Designing a minibinder against the antidote protein HigA

The target is a bacterial addiction module antidote protein of the HigA family.

Target sequence: MKESQSITSGEILLEKFMKPHGLSQYALAKELAVSPMRISEIVRGKRAITADTALRLGIYFGTGPDYWLRIQSECDLRKARLQAGKKIAHKVKPRVVAA

Starting binder: MKESEKEAAKALEKGKVIAEVQDDAYDILKIFYEEGLSSEEAYDFIKEGYKIDEKEVKDVLKLLLEKGEEYAKKNGKEEEYKKKSKRVEEIIKA

Predicted structure:
Amino acid sequence: MKESQSITSGEILLEKFMKPHGLSQYALAKELAVSPMRISEIVRGKRAITADTALRLGIYFGTGPDYWLRIQSECDLRKARLQAGKKIAHKVKPRVVAA
Amino acid sequence: MKESEKEAAKALEKGKVIAEVQDDAYDILKIFYEEGLSSEEAYDFIKEGYKIDEKEVKDVLKLLLEKGEEYAKKNGKEEEYKKKSKRVEEIIKA
């Protein structure tokens, strides 16, 4: 388990979907009709899963696109909380609703 | 006027490719080695990944070797580099 790092959507793609099926990055890219560089960047954590990629992954793996977008959002939020969550909570106050 | 603008655009794109290769080199060498890509697949990867003409791919492969070695020296990964760079070295010589 990566103790000090947040898991990325690319790590989930690699560990939970590609490795169990013996899919290489090159092979997945060809199946999705995208550049191998896009898959490489996603897996390496350099690129987010966008709507376009989510649509392709959703079709190929049978999950639908919302699955991938939710994973991406959850990973982004977790990362943001680890990086700056306490600072943001200190600087941003809830809107006060007067009685 | 159009010709000078095209030349400036090409120069900017080439510089962008060089910078991207610098960031990617070590990882790409590892991918090519670990996945066992053929020469055709490696050329396809580079051509599509950097959106360049096939005639430029060999130069990019050489740049990958150069920048991957620089990274490996900085990070104490020279033994791994020597192993993982062999696939690209073979592709360039073919």
């Amino acid at each position: 388990m990566k103790e000090s790092q947040s898991i990325t959507s690319g790590e989930i793609l690699l560990e939970k979907f590609m490795k169990p099926h013996g899919l290489s990055q090159y092979a997945l890219a060809k199946e999705l009709a995208v550049s191998p560089m896009r898959i490489s960047e996603i897996v390496r954590g350099k690129r987010a899963i966008t709507a376009d990629t989510a649509l392709r992954l959703g079709i190929y793996f049978g999950t639908g696109p919302d699955y991938w977008l939710r994973i991406q959002s959850e990973c982004d939020l977790r990362k943001a909380r680890l990086q700056a969550g306490k600072k943001i909570a200190h600087k941003v106050k809830p809107r006060v609703v007067a009685a | 006027m159009k010709e000078s603008e095209k030349e400036a655009a090409k120069a900017l794109e080439k510089g962008k490719v060089i910078a991207e290769v610098q960031d990617d080199a070590y990882d790409i060498l590892k991918i090519f080695y670990e996945e066992g890509l053929s020469s055709e697949e490696a050329y396809d990867f580079i051509k599509e990944g950097y959106k360049i003409d096939e005639k430029e791919v060999k130069d990019v492969l050489k740049l990958l070797l150069e920048k991957g070695e620089e990274y490996a020296k900085k990070n104490g990964k020279e033994e791994e580099y020597k192993k993982k760079s062999k696939r690209v070295e073979e592709i360039i010589k073919a």

All structures here are computed, and every statement about binding rests on a prediction rather than a measurement.

1. What do F45M and G49H, both in the binder's second helix, do to the starting design? Together they are predicted to strengthen binding. M45 keeps the phenylalanine's contacts with target P36 and M37. Where glycine only grazed the surface, H49 rests against target M37 and hydrogen-bonds to target E41, plausibly adding both packing and a polar anchor. The binder shifts, its D23 gaining a salt bridge to target K46 and its D44 losing links to target Y26 and K30. This variant becomes the incumbent, the design that the next swaps build on.

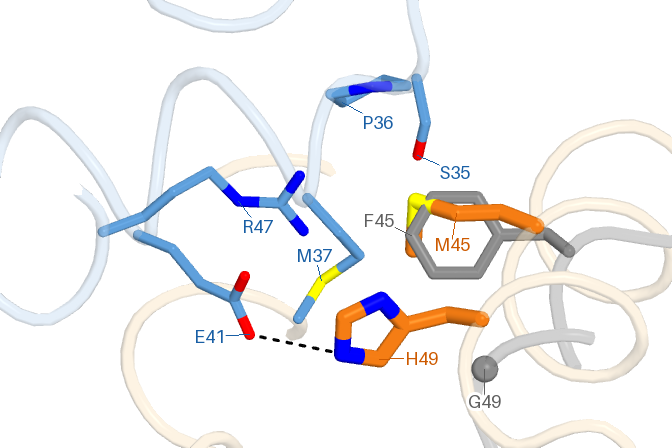
F45M and G49H near target P36, M37 and E41, with the old binder overlaid on the new pose, old side chains gray, new ones orange and target residues blue. The close-ups each come from a single predicted structure, whose polar contacts are dashed; the text follows the consensus of the predictions, so the two can differ.

2. How does the incumbent fare with L37I, M45Y and H49G? The variant is expected to be a much weaker binder and is dropped. In the loop after the binder's first helix, I37 loses leucine's contact with target Y26, while G49 gives up histidine's packing and hydrogen bond. The pose moves, and although Y45 reaches target Y26 and hydrogen-bonds to target S40, these gains apparently cannot compensate.

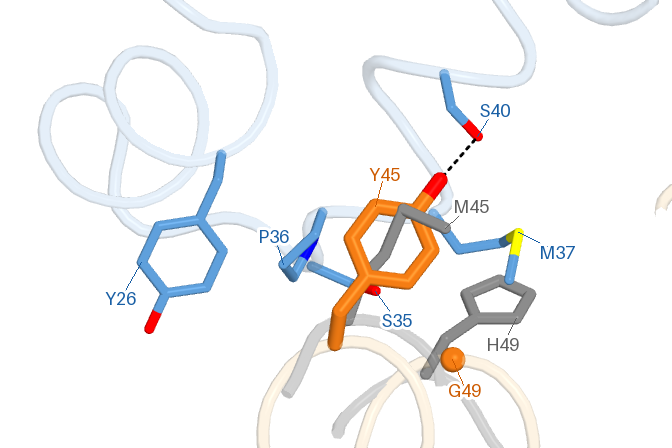
M45Y and H49G beside target Y26, P36, M37 and S40, with the old binder overlaid on the new pose.

3. What comes of D23E in the first helix and S39A in the second? Predicted binding is about the same, so the incumbent stays. E23 forms the salt bridge to target K46 just as aspartate did, suggesting that either acid can reach it. Binder position 39 has no lasting contact with the target in either form.

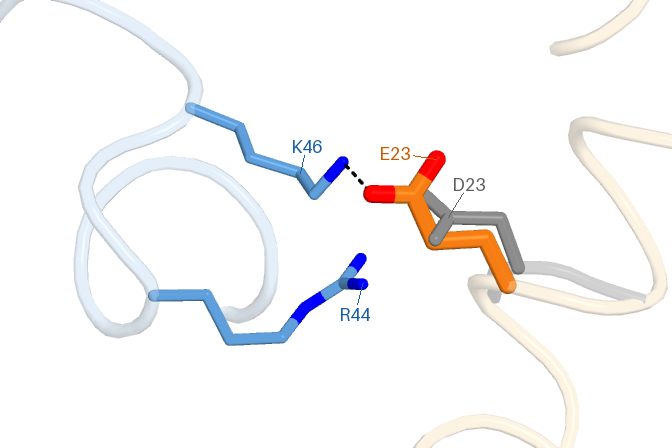
D23E with target R44 and K46.

4. What if the swaps are I18A, E35M and L37M? They are predicted to weaken binding sharply, and none is kept. The variant has no reliable pose, so only the old contacts offer clues. Binder E35, in the first helix, hydrogen-bonded to the backbone of target Q25 and Y26, which a methionine side chain cannot do. L37 lay against target Y26, while I18 made no stable target contact. The step does not separate their effects.

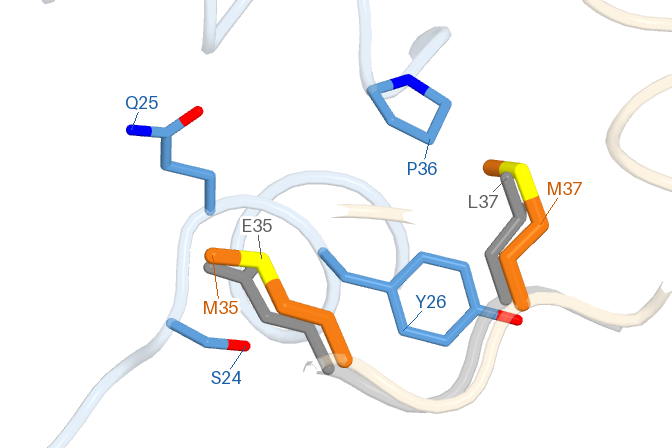
E35M and L37M near target S24, Q25, Y26 and P36.

5. How do D24Q, D27Q and I31K, along the first helix, affect the design? A far weaker binder is expected, and the incumbent stands. Binder D24 formed salt bridges with target R44 and K46, D27 formed one with R44, and I31 sat against target Y26 and P36. The new pose is uncertain, but neutralizing both acids and putting a charge on a hydrophobic patch could each be costly.

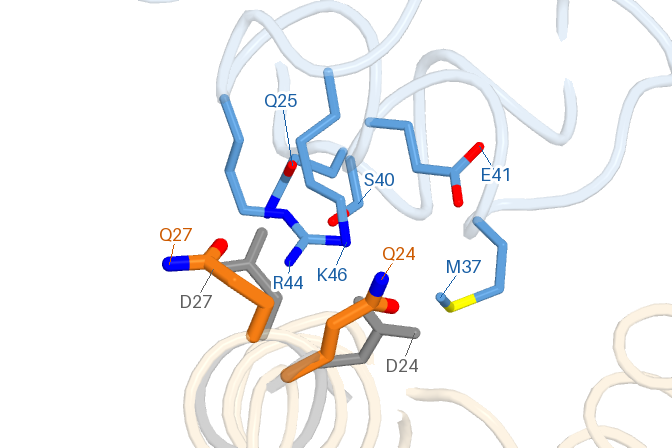
D24Q and D27Q near target S40, R44 and K46, with the variant overlaid on the earlier pose.

6. What is the effect of I31F with K67A? Little change in binding is predicted, and neither swap is retained. The larger F31 keeps isoleucine's contacts with target Y26 and P36 and adds Q25 and S40. However, binder D27 and E35 lose their hydrogen bonds to target Q25, which may offset the extra packing. Position 67, in the binder's third helix, stays clear of the target.

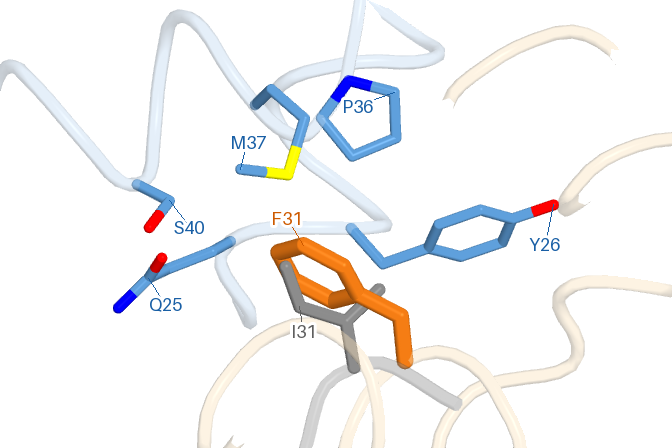
I31F among target Q25, Y26, P36, M37 and S40.

7. What happens with D24Y, I28L and I31Y? This set is predicted to weaken binding greatly and is discarded. No dependable pose emerges. Tyrosine at 24 removes the charge that paired with target R44 and K46, a likely cost. The other swaps reshape the binder's first helix where I28 met target M37 and I31 met target Y26 and P36, so they may contribute too.

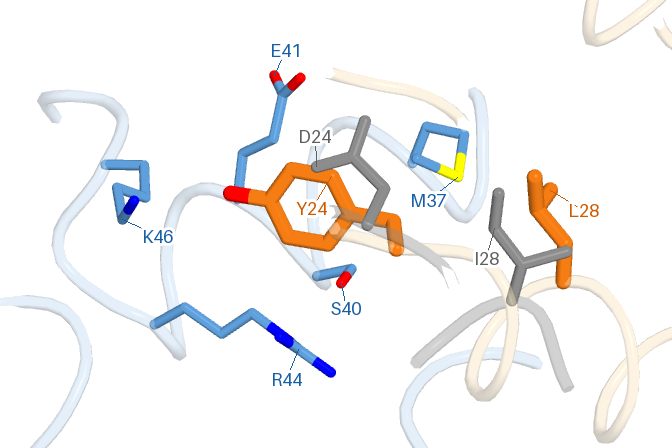
D24Y and I28L near target M37, R44 and K46.

8. What does combining D23E, I31F and L37M do? The result is expected to be a stronger binder and becomes the incumbent. E23 preserves the salt bridge to target K46, and F31 spreads across target Q25, Y26, P36 and S40. Binder M37 touches target P36 as well as Y26, which was leucine's only partner. Since D23E and I31F each appeared in neutral steps, the methionine may make the difference, alone or together with F31. Its presence in step 4 shows that it guarantees nothing.

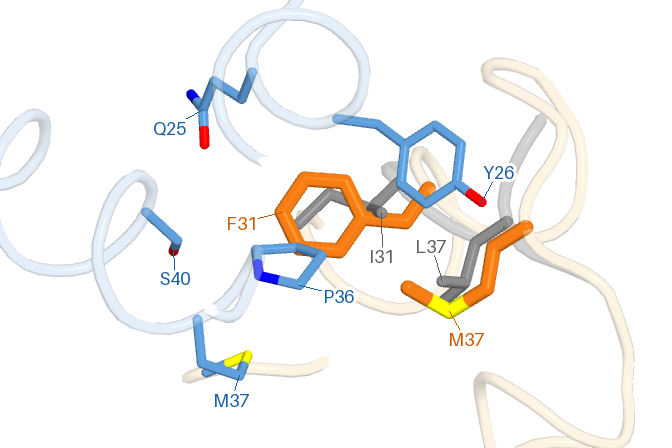
I31F and L37M against target Q25, Y26, P36 and S40.

9. Where do F31L, M37S and H49L lead? Binding is predicted to weaken severely, so the incumbent is unchanged. The variant cannot be placed with confidence. Leucine and serine are smaller than the binder residues that covered target Y26 and P36, and L49 cannot repeat histidine's hydrogen bond to target E41. Both lost packing and lost polar contact are plausible causes.

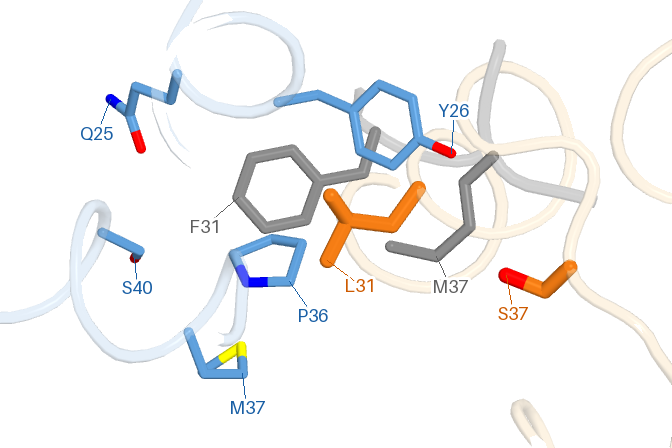
F31L and M37S near target Y26 and P36, with the variant overlaid on the earlier pose.

10. How does the design respond to E35D and V57T? It is expected to bind about as well as before, and the pair is left behind. The shorter D35 still leans on target Y26 but loses the hydrogen bond to its backbone and the contact with target S24. Those interactions therefore seem dispensable here. Position 57, in the binder's third helix, lies outside the interface.

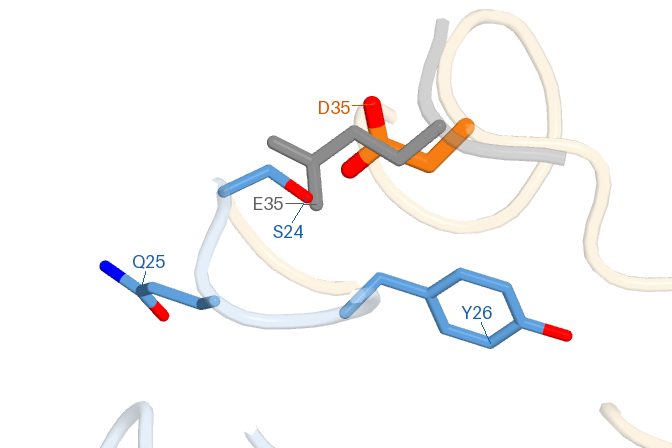
E35D beside target S24, Q25 and Y26.

11. What about M37I together with K86E? These swaps are predicted to weaken binding substantially and are rejected. Binder I37 keeps contact with target Y26 but no longer reaches P36, and a new hydrogen bond from binder E35 to target S24 does not rescue it. The shorter, branched isoleucine probably fits less well than methionine. K86E, in the fourth helix, makes no lasting target contact, though an indirect effect of its charge reversal remains possible.

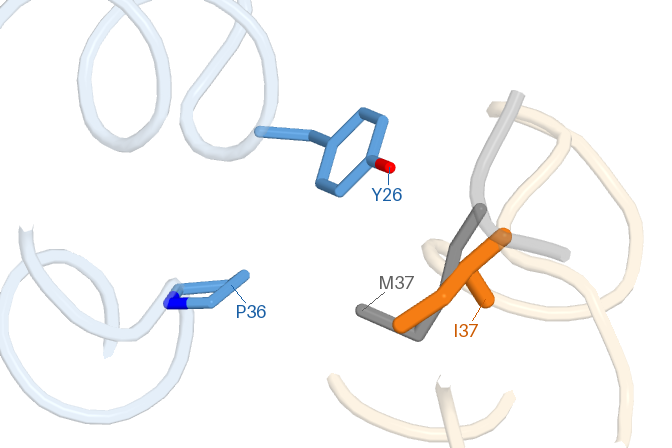
M37I with target Y26 and P36.

12. What follows from G15K, F31M and E54K? Predicted binding holds roughly level, and the incumbent remains. M31 covers target Y26 and P36 but lets go of Q25 and S40, while binder D27 regains its hydrogen bond to target Q25. This resembles the trade in step 6, run backwards. Binder positions 15 and 54 do not engage the target before or after.

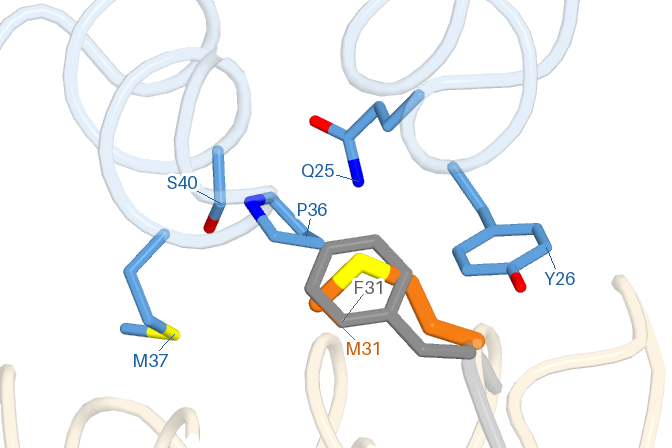
F31M among target Q25, Y26, P36 and S40.

13. What do D24K, F31K and M45Y produce? They give what is expected to be a much weaker binder, which is set aside. With no trustworthy pose, the explanation rests on chemistry. K24 puts a positive charge where aspartate paired with target R44 and K46, and K31 puts another where phenylalanine covered target Y26 and P36. Y45 adds bulk where methionine met target P36 and M37.

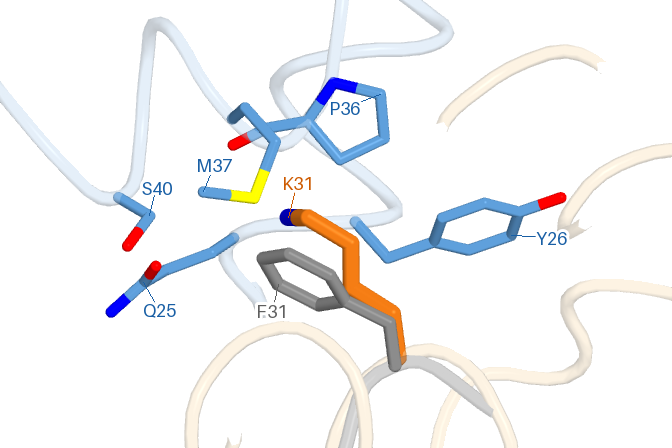
F31K near target Q25, Y26, P36 and S40, with the variant overlaid on the earlier pose.

14. What is the result of Y26P, E35D and S39A in the binder? The combination is predicted to strengthen binding, and all three swaps enter the incumbent. The contacts do not explain why: positions 26 and 39 make no stable target contact, and D35 again keeps only its packing on target Y26. E35D and S39A appeared in neutral steps, so the proline may act by altering the first helix, but it is never tested alone.

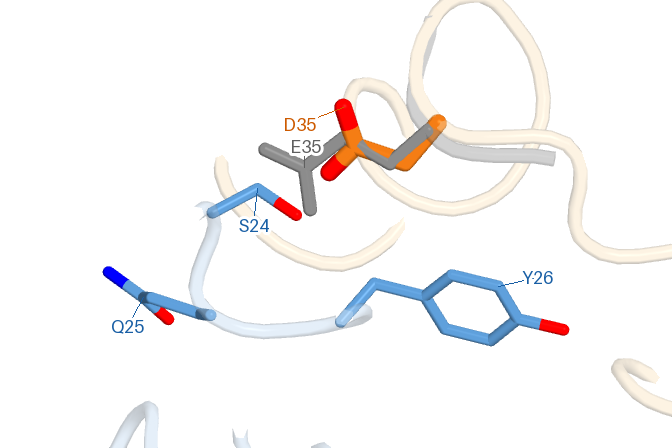
E35D next to target S24, Q25 and Y26.

15. How do E23T, D24A and E41R play out? A far weaker binder is expected, so none carries forward. The pose becomes uncertain. In the incumbent, E23 pairs with target K46, D24 pairs with target R44, and binder E41, in the second helix, hydrogen-bonds to target Y26. Removing all three acids and adding an arginine probably spoils the charge match with the target's basic residues.

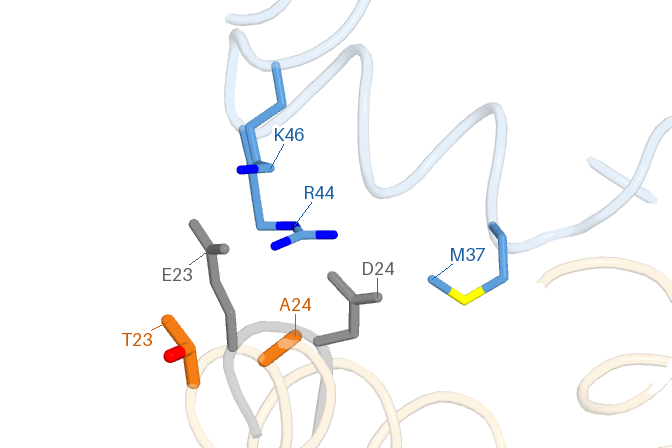
E23T and D24A near target M37, R44 and K46, with the variant overlaid on the earlier pose.

16. What happens when F31R joins M37F? The pair is predicted to weaken binding heavily and is not adopted. No clear pose is found. Both original binder residues rested on target Y26 and P36. Arginine brings charge to that hydrophobic surface, and a rigid ring at 37 may not settle where flexible methionine did. Either could be responsible.

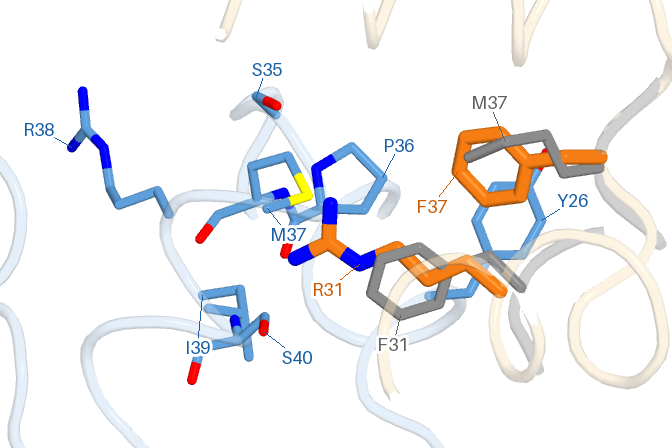
F31R and M37F near target Y26, P36 and M37, with the variant overlaid on the earlier pose.

17. What do K30L and H49F change? The variant is expected to be a much weaker binder, and the incumbent holds. In the first helix, binder K30 only brushed target S24, and L30 makes no lasting contact. F49 still packs against target M37 and touches target E41, but cannot hydrogen-bond to it. Placing a nonpolar ring beside that acid is the likelier cause, although K30L may share the cost.

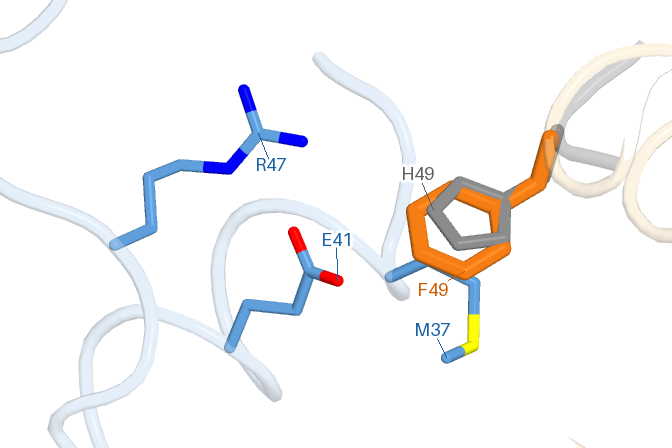
H49F with target M37, E41 and R47.

The best design is the incumbent from step 14, expected to be a far stronger binder than the start, with a confidently modelled interface. It carries D23E, Y26P, I31F, E35D, L37M, S39A, F45M and G49H.

Final binder: MKESEKEAAKALEKGKVIAEVQEDAPDILKFFYEDGMSAEEAYDMIKEHYKIDEKEVKDVLKLLLEKGEEYAKKNGKEEEYKKKSKRVEEIIKA

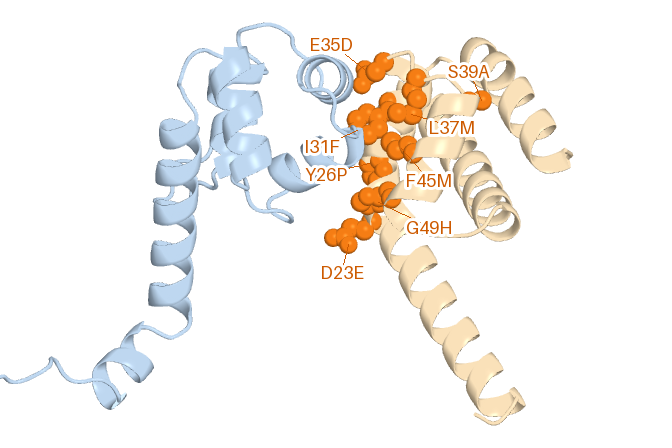
The final complex, with the target pale blue, the binder pale orange and side chains that differ from the start as orange spheres.

What does this target want from a binder? The predictions favor hydrophobic cover over target Y26, P36 and M37. Binder I28 and M45 supply part of it, alongside phenylalanine or methionine at 31 and methionine in the loop at 37. They also favor acids at binder 23, 24 and 27, facing target K46 and R44, and histidine at 49, which both packs against target M37 and hydrogen-bonds to target E41. Near target Y26, either acid serves at binder 35, and binder E41 provides a hydrogen bond. P26 belongs to the best combination, though its role is unexplained.

The predictions disfavor removing the acid at binder 24, placing a positive charge at 31, using isoleucine, serine or phenylalanine at 37, using tyrosine at 45, and replacing H49 with a side chain that cannot hydrogen-bond. Because every step combines swaps, these patterns are firmer as a whole than for any single residue.